Scientist: The target is a hydrogenase maturation protease from the Terrabacteria group: MSARILVAGIGNDLLGDDGFGVTAIRRLAARGVPHDVRLHESGIAGIGLVQELLDGFEALVMLDAADRGAAPGTLHLLEVEVPDTATLSDERRRELMSDMHWTVPSLALILARALDALPPKVFILGCQPTEMGLGIGLSPAVDRAATEAVERVLALIATLSAGSGSGSLARREPVPAPAAASPSGVGR

The starting nanobody, numbered sequentially, is: QVQLVESGGGLVQAGGSLKVSCAASGRSLSFSSMAWFRQAPGKEREFVSGIRYKGRTQYADSVKGRFTISRDNTKNTVSLQMDSLKPEDTAVYYCAATRGFFTDVTGEAIYDYWGQGTQVTVSS

Co-folded model of the target and the binder:
Amino acid sequence: MSARILVAGIGNDLLGDDGFGVTAIRRLAARGVPHDVRLHESGIAGIGLVQELLDGFEALVMLDAADRGAAPGTLHLLEVEVPDTATLSDERRRELMSDMHWTVPSLALILARALDALPPKVFILGCQPTEMGLGIGLSPAVDRAATEAVERVLALIATLSAGSGSGSLARREPVPAPAAASPSGVGR
Amino acid sequence: QVQLVESGGGLVQAGGSLKVSCAASGRSLSFSSMAWFRQAPGKEREFVSGIRYKGRTQYADSVKGRFTISRDNTKNTVSLQMDSLKPEDTAVYYCAATRGFFTDVTGEAIYDYWGQGTQVTVSS
Repeated sequence: MSARILVAGIGNDLLGDDGFGVTAIRRLAARGVPHDVRLHESGIAGIGLVQELLDGFEALVMLDAADRGAAPGTLHLLEVEVPDTATLSDERRRELMSDMHWTVPSLALILARALDALPPKVFILGCQPTEMGLGIGLSPAVDRAATEAVERVLALIATLSAGSGSGSLARREPVPAPAAASPSGVGR
Repeated sequence: QVQLVESGGGLVQAGGSLKVSCAASGRSLSFSSMAWFRQAPGKEREFVSGIRYKGRTQYADSVKGRFTISRDNTKNTVSLQMDSLKPEDTAVYYCAATRGFFTDVTGEAIYDYWGQGTQVTVSS
């Protein structure tokens, strides 16, 4: 039985708070995850993430530093809807690909969708960085957020397992299955 | 680089209608989700309506059935048609846009670009 959920840590752990995703993945690995979850330390290698997705998953959860103008260390869990480039005209494909200001690892996700490898549910758990400068180690606010991110990801995994491929995050009604005796679902 | 400029605000009687528009400059926003937020004096800014790049819309419960969001990618604009206006709709209305591809456009934190706002006043 292959894993159903891929959790990927994005970023460069040599650039301060840009190491959030990689750090969170390492902490999640140390904590342990259910057998239907695969952890992937993607770093900055977008091709590696696409290669992992070719194995087929029901959900992707990405952990990444993302500047959204919030207080440092703020976490945002966001569901992603990736464009299907196969349905676009050549002009609209060029327009989409010419934008250099993408705030999501969008090119890897767009490629994965084009290869029919993108899971139907894709999430980003983003962390507001303090500063992405040279150096090893997270700022104190982002370091605390990386620990909190582990709990947020475990809760999301439980919701995705209880929802069994039909619910969205906006419809958080999972209840523990009697046979699993597992944790309650994540509330809205 | 990207600038959002709202227009069309003003004073209107309760029960009346008003259309606010938001023009984007700098780059095309055809792959952006866009939204309207509003802030009444002394209150927190709240979501009003949003439209994803594929055209699917979301509305706050307080405006459903009265407000209609639309976009025109050839003019790089988003508009909000406000019908059956009530005094509690009085607020500064802000246009916002994101380059992210999100299914839920109600969260203020996903928006990268914000306009200066336009005043809408509904008299009783």

All structures and outcomes here are computed by comparing predicted interfaces, not measured.

True or false: changing the binder's phenylalanine 101 to lysine strengthens binding.

Colleague: False; predicted binding weakens. Phe101, in CDR3, lies against the target's Glu81, Pro83 and Trp102 and makes a backbone hydrogen bond with Glu81. Lysine yields no reliable pose, probably because a flexible, charged chain replaces the ring poorly.

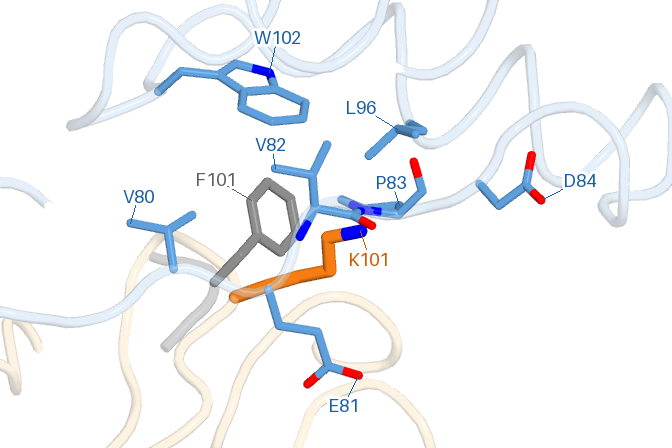
Phenylalanine 101 to lysine, overlaid on the parent's pose near target Glu81, Pro83 and Trp102, with the old side chain gray, the new orange and the target blue. Only one of the repeated predictions is pictured each time, with dashes for its possible hydrogen bonds; the text goes by what most predictions agree on, which may be fewer bonds.

Scientist: Your verdict on phenylalanine 31 to leucine: tighter, looser or the same?

Colleague: Looser, by prediction. This CDR1 ring rests on the target's Leu88, Arg92, Glu95 and Leu96. With leucine the placement is uncertain, suggesting that hydrophobicity without the broad ring is insufficient.

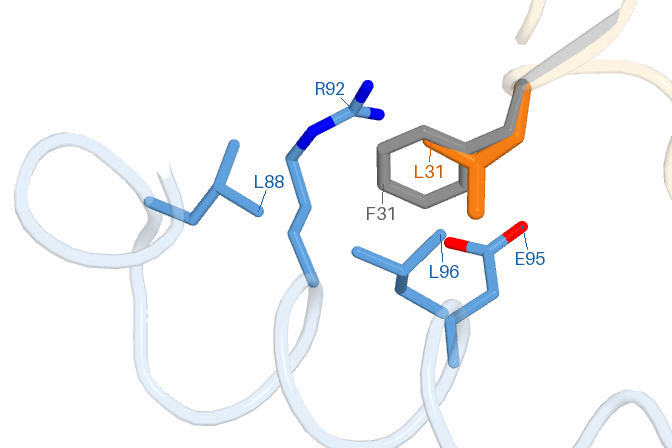
Phenylalanine 31 to leucine, overlaid on the parent's pose near target Leu88, Arg92, Glu95 and Leu96.

Scientist: Is phenylalanine 102 to tyrosine bad news?

Colleague: No, it's good news for predicted binding. This CDR3 ring keeps its contacts with the target's Arg68 and Leu78, reaches Val80 and gains a hydrogen bond to Arg68, plausibly through the added hydroxyl. The pose shifts, bringing binder Phe31 against target Pro83. This candidate becomes the parent.

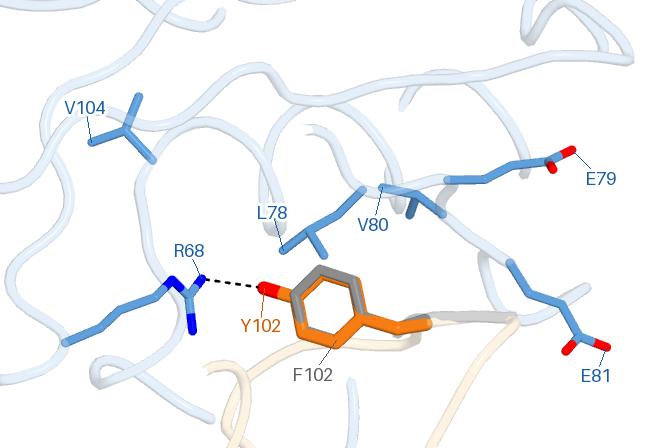
Phenylalanine 102 to tyrosine, with target Arg68, Leu78 and Val80.

Scientist: Does alanine 109 to valine bind more tightly or more loosely than that parent?

Colleague: Much more loosely, the prediction says. Ala109 in CDR3 only grazes the target's Arg68 and His76, and valine leaves the pose unresolved. There may be no room for a branched side chain.

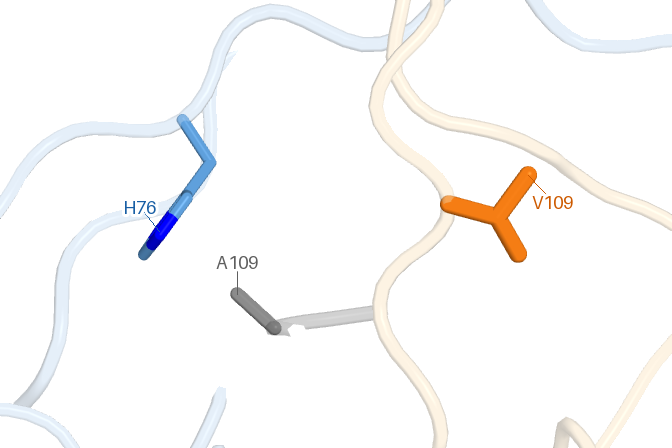
Alanine 109 to valine, overlaid on the parent's pose near target His76.

Scientist: Is binding impaired by arginine 52 to histidine?

Colleague: Not at all; it's predicted to be greatly enhanced. Arg52 in CDR2 forms a salt bridge with the target's Glu81, which histidine hardly reaches. But the binder resettles: its Arg56 takes over that bridge, while its Tyr53 and Arg99 hydrogen-bond to the backbone of target Glu81 and His101, respectively. These gains apparently outweigh some lost packing, and this is the new parent.

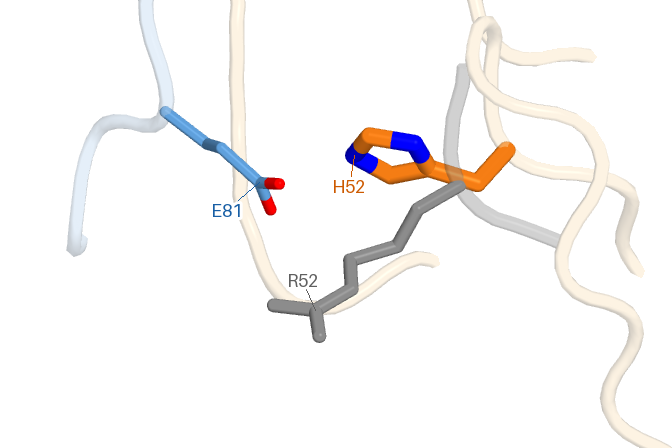
Arginine 52 to histidine, with target Glu81.

Scientist: How does arginine 99 to leucine, with phenylalanine 101 to tyrosine, change affinity?

Colleague: It probably lowers it sharply, with no dependable pose predicted. Leucine's side chain cannot hydrogen-bond to the target's His101 as arginine's can. Tyrosine adds a hydroxyl where Phe101 now nestles among the target's largely nonpolar Val82, Pro83, Leu96, Trp102 and Ile110. Either replacement could be responsible.

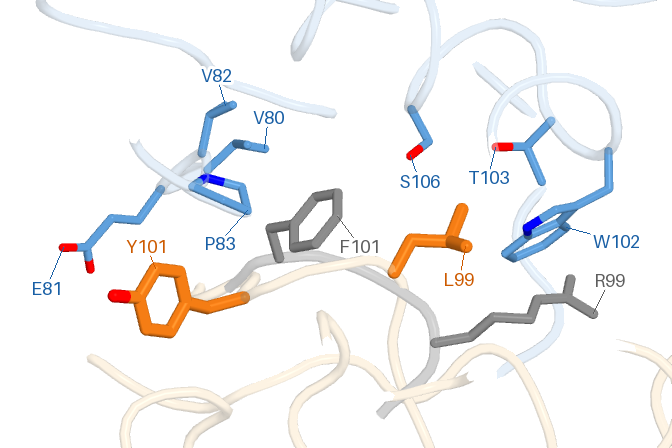
Arginine 99 to leucine and phenylalanine 101 to tyrosine, with target Val82, Pro83 and Trp102.

Scientist: True or false: phenylalanine 31 to lysine, with aspartate 112 to glycine, strengthens binding.

Colleague: False; predicted binding is far weaker and the pose uncertain. Phe31 now also covers the target's Trp102, in a patch that seems ill suited to lysine. Asp112 in CDR3 has no lasting target contact, though glycine could loosen the loop. Their effects can't be separated.

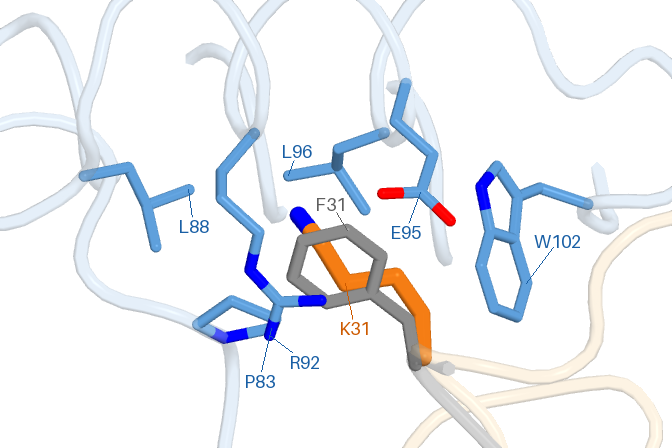
Phenylalanine 31 to lysine, overlaid on the parent's pose near target Leu88, Leu96 and Trp102.

Scientist: Your verdict on serine 32 to arginine with tyrosine 53 to glutamate?

Colleague: Much looser in the prediction, with no settled pose. Ser32 in CDR1 just brushes the target's Trp102, where arginine may be too bulky. Tyr53 rests on target Pro83 and bonds to Glu81's backbone, so glutamate removes a ring and could bring like charges together. Both may contribute.

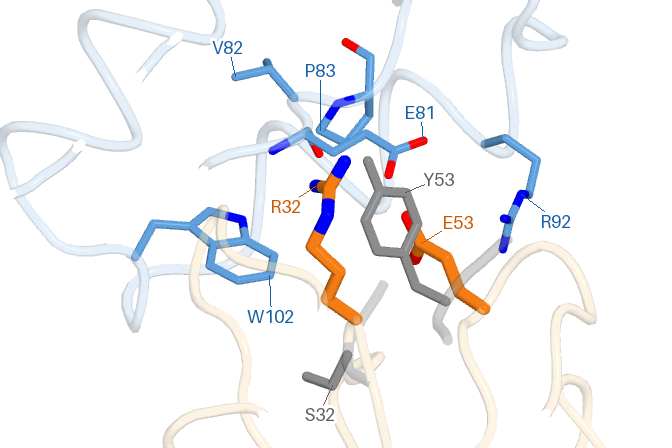
Serine 32 to arginine and tyrosine 53 to glutamate, overlaid on the parent's pose near target Glu81, Pro83 and Trp102.

Scientist: Is glycine 26 to serine bad news?

Colleague: Yes, very bad for predicted binding, and the placement becomes unreliable. Gly26 scarcely meets the target's His101, so contacts don't explain it. Perhaps CDR1 needs a backbone shape that glycine allows.

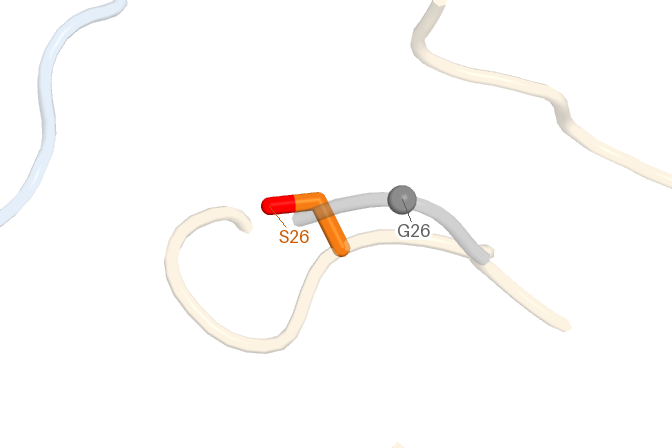
Glycine 26 to serine, overlaid on the parent's pose, with no target residue close enough to draw.

Scientist: Does tyrosine 102 to histidine bind more tightly or more loosely?

Colleague: Far more loosely, as modelled, with no trustworthy pose. The smaller, more polar ring may be unable both to cover the target's Leu78 and to reach Arg68, as tyrosine does.

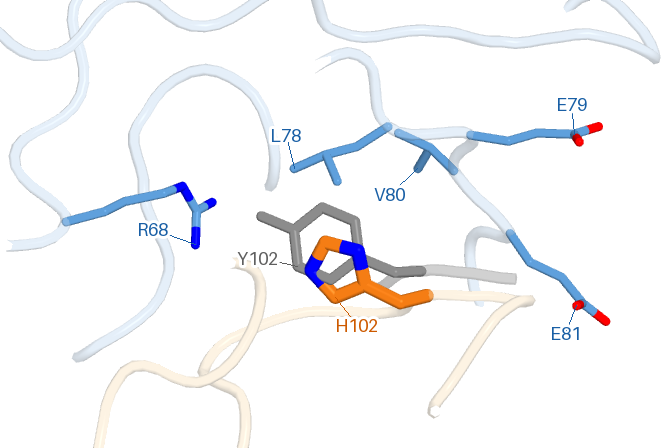
Tyrosine 102 to histidine, overlaid on the parent's pose near target Arg68 and Leu78.

Scientist: Is binding impaired by serine 32 to asparagine?

Colleague: Yes, severely in the prediction, which finds no convincing pose. Serine's faint contact with the target's Trp102 explains little, but as with arginine, a larger side chain may crowd the spot.

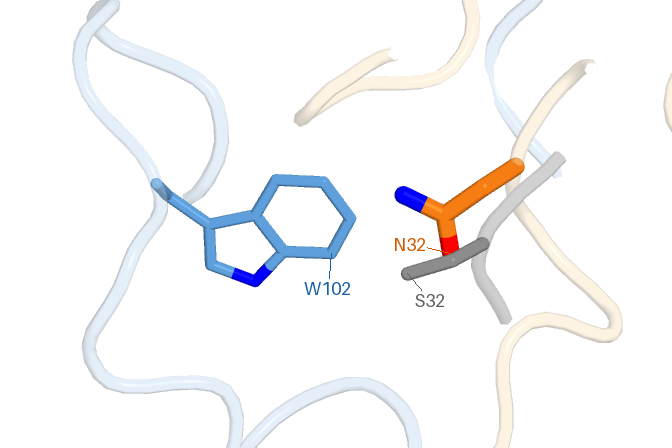
Serine 32 to asparagine, with target Trp102.

Scientist: How does arginine 99 to threonine change affinity?

Colleague: It's expected to lower it greatly. Threonine in this CDR3 position still touches the target's His101 but loses the backbone hydrogen bond. The pose shifts, and the binder's Phe31 and Phe101 both leave target Trp102. Arginine's reach seems to hold the arrangement together.

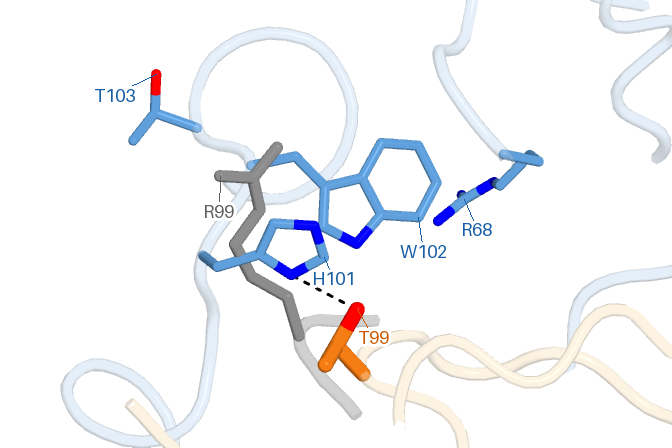
Arginine 99 to threonine, with target His101 and Trp102.

Scientist: True or false: glutamate 108 to serine strengthens binding.

Colleague: False; predicted binding is essentially unchanged. Neither side chain makes lasting target contact from this CDR3 position, and the parent stays.

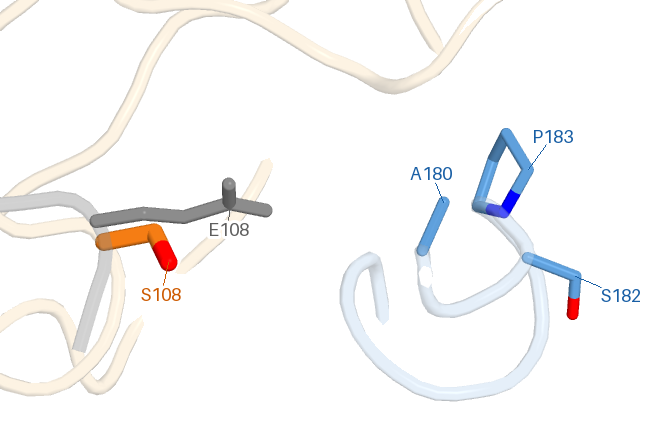
Glutamate 108 to serine, with target Ser182 and Pro183.

Scientist: Your verdict on phenylalanine 31 to valine?

Colleague: Far looser, by prediction. Of the ring's broad patch on the target, valine keeps only Leu88, probably because it is too short. The pose shifts, binder Arg99 loses its hydrogen bond, and binder Lys54 approaches the like-charged target Arg113.

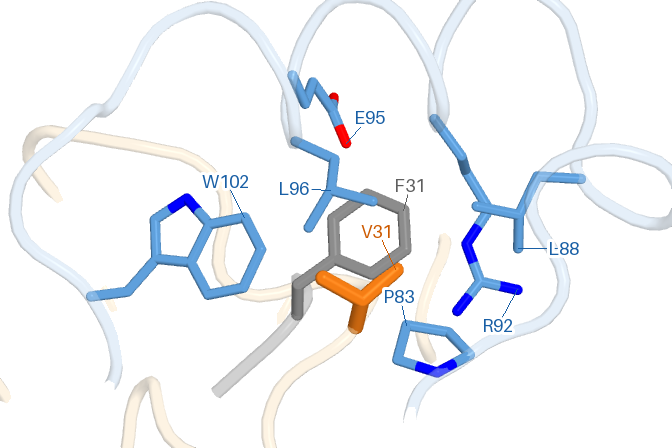
Phenylalanine 31 to valine, with target Pro83, Leu88, Leu96 and Trp102.

Scientist: Is threonine 103 to lysine, with glycine 107 to isoleucine, bad news?

Colleague: No, predicted binding improves. In CDR3, Lys103 keeps threonine's backbone hydrogen bond with the target's Glu79 and adds a salt bridge to it. Ile107 lays a hydrophobic chain on target Leu78, where glycine made no steady contact. Neither is tested alone, and both carry forward.

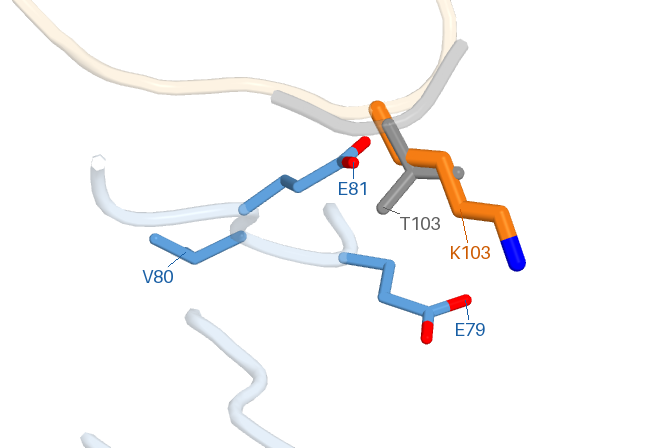
Threonine 103 to lysine, with target Glu79, Val80 and Glu81.

Scientist: Does serine 30 to arginine bind more tightly or more loosely?

Colleague: Neither; it's predicted to bind about as well. Ser30 in CDR1 hydrogen-bonds to the target's Arg92 and Glu95. Arginine forms a salt bridge with Glu95 but presses against the positive Arg92, so the effects may cancel. Serine stays.

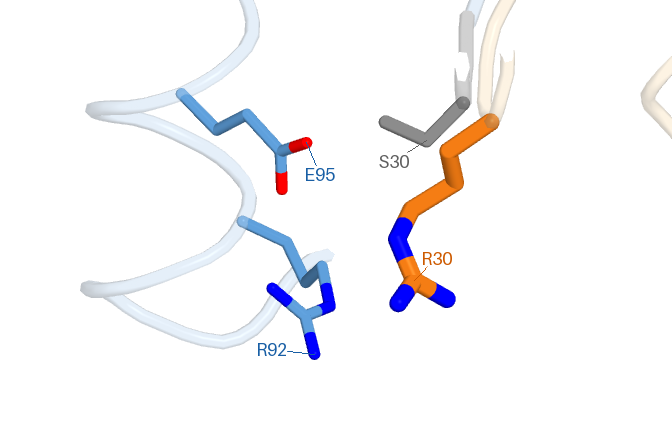
Serine 30 to arginine, with target Arg92 and Glu95.

Scientist: Which design is best overall?

Colleague: The one with His52, Tyr102, Lys103 and Ile107, which has a confidently modelled interface and is predicted to bind far better than the start: QVQLVESGGGLVQAGGSLKVSCAASGRSLSFSSMAWFRQAPGKEREFVSGIHYKGRTQYADSVKGRFTISRDNTKNTVSLQMDSLKPEDTAVYYCAATRGFYKDVTIEAIYDYWGQGTQVTVSS

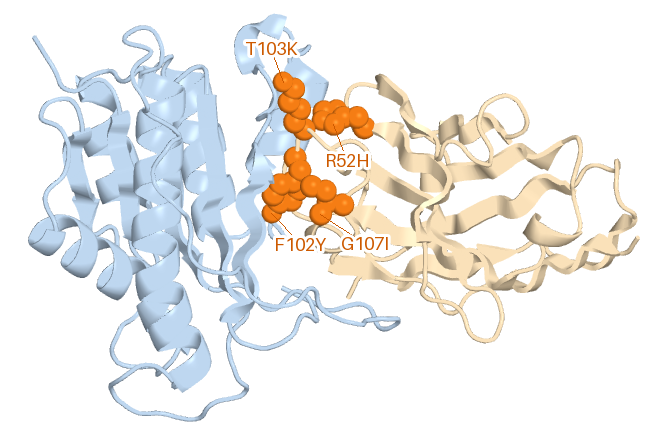
The final complex, with the target pale blue, the binder pale orange and the changed side chains as orange spheres.

Scientist: What does this target want from a binder?

Colleague: The predictions favor phenylalanines at binder positions 31 and 101, covering the target's hydrophobic patch around Pro83, Leu96 and Trp102. They favor Tyr102 spanning target Arg68 and Leu78, and a long Arg99 reaching the backbone of target His101. Positive side chains suit the target's Glu79 and Glu81, but placement matters: histidine beats arginine at binder position 52, with Arg56 supplying the salt bridge. Lys103 and Ile107 are favored as a pair.

Avoid shrinking or charging those phenylalanines, shortening Arg99, swapping Tyr102 for histidine, or enlarging the binder's Gly26, Ser32 and Ala109, whose contacts can look deceptively minor. Binder positions 30 and 108 tolerate the replacements tried, without predicted gain.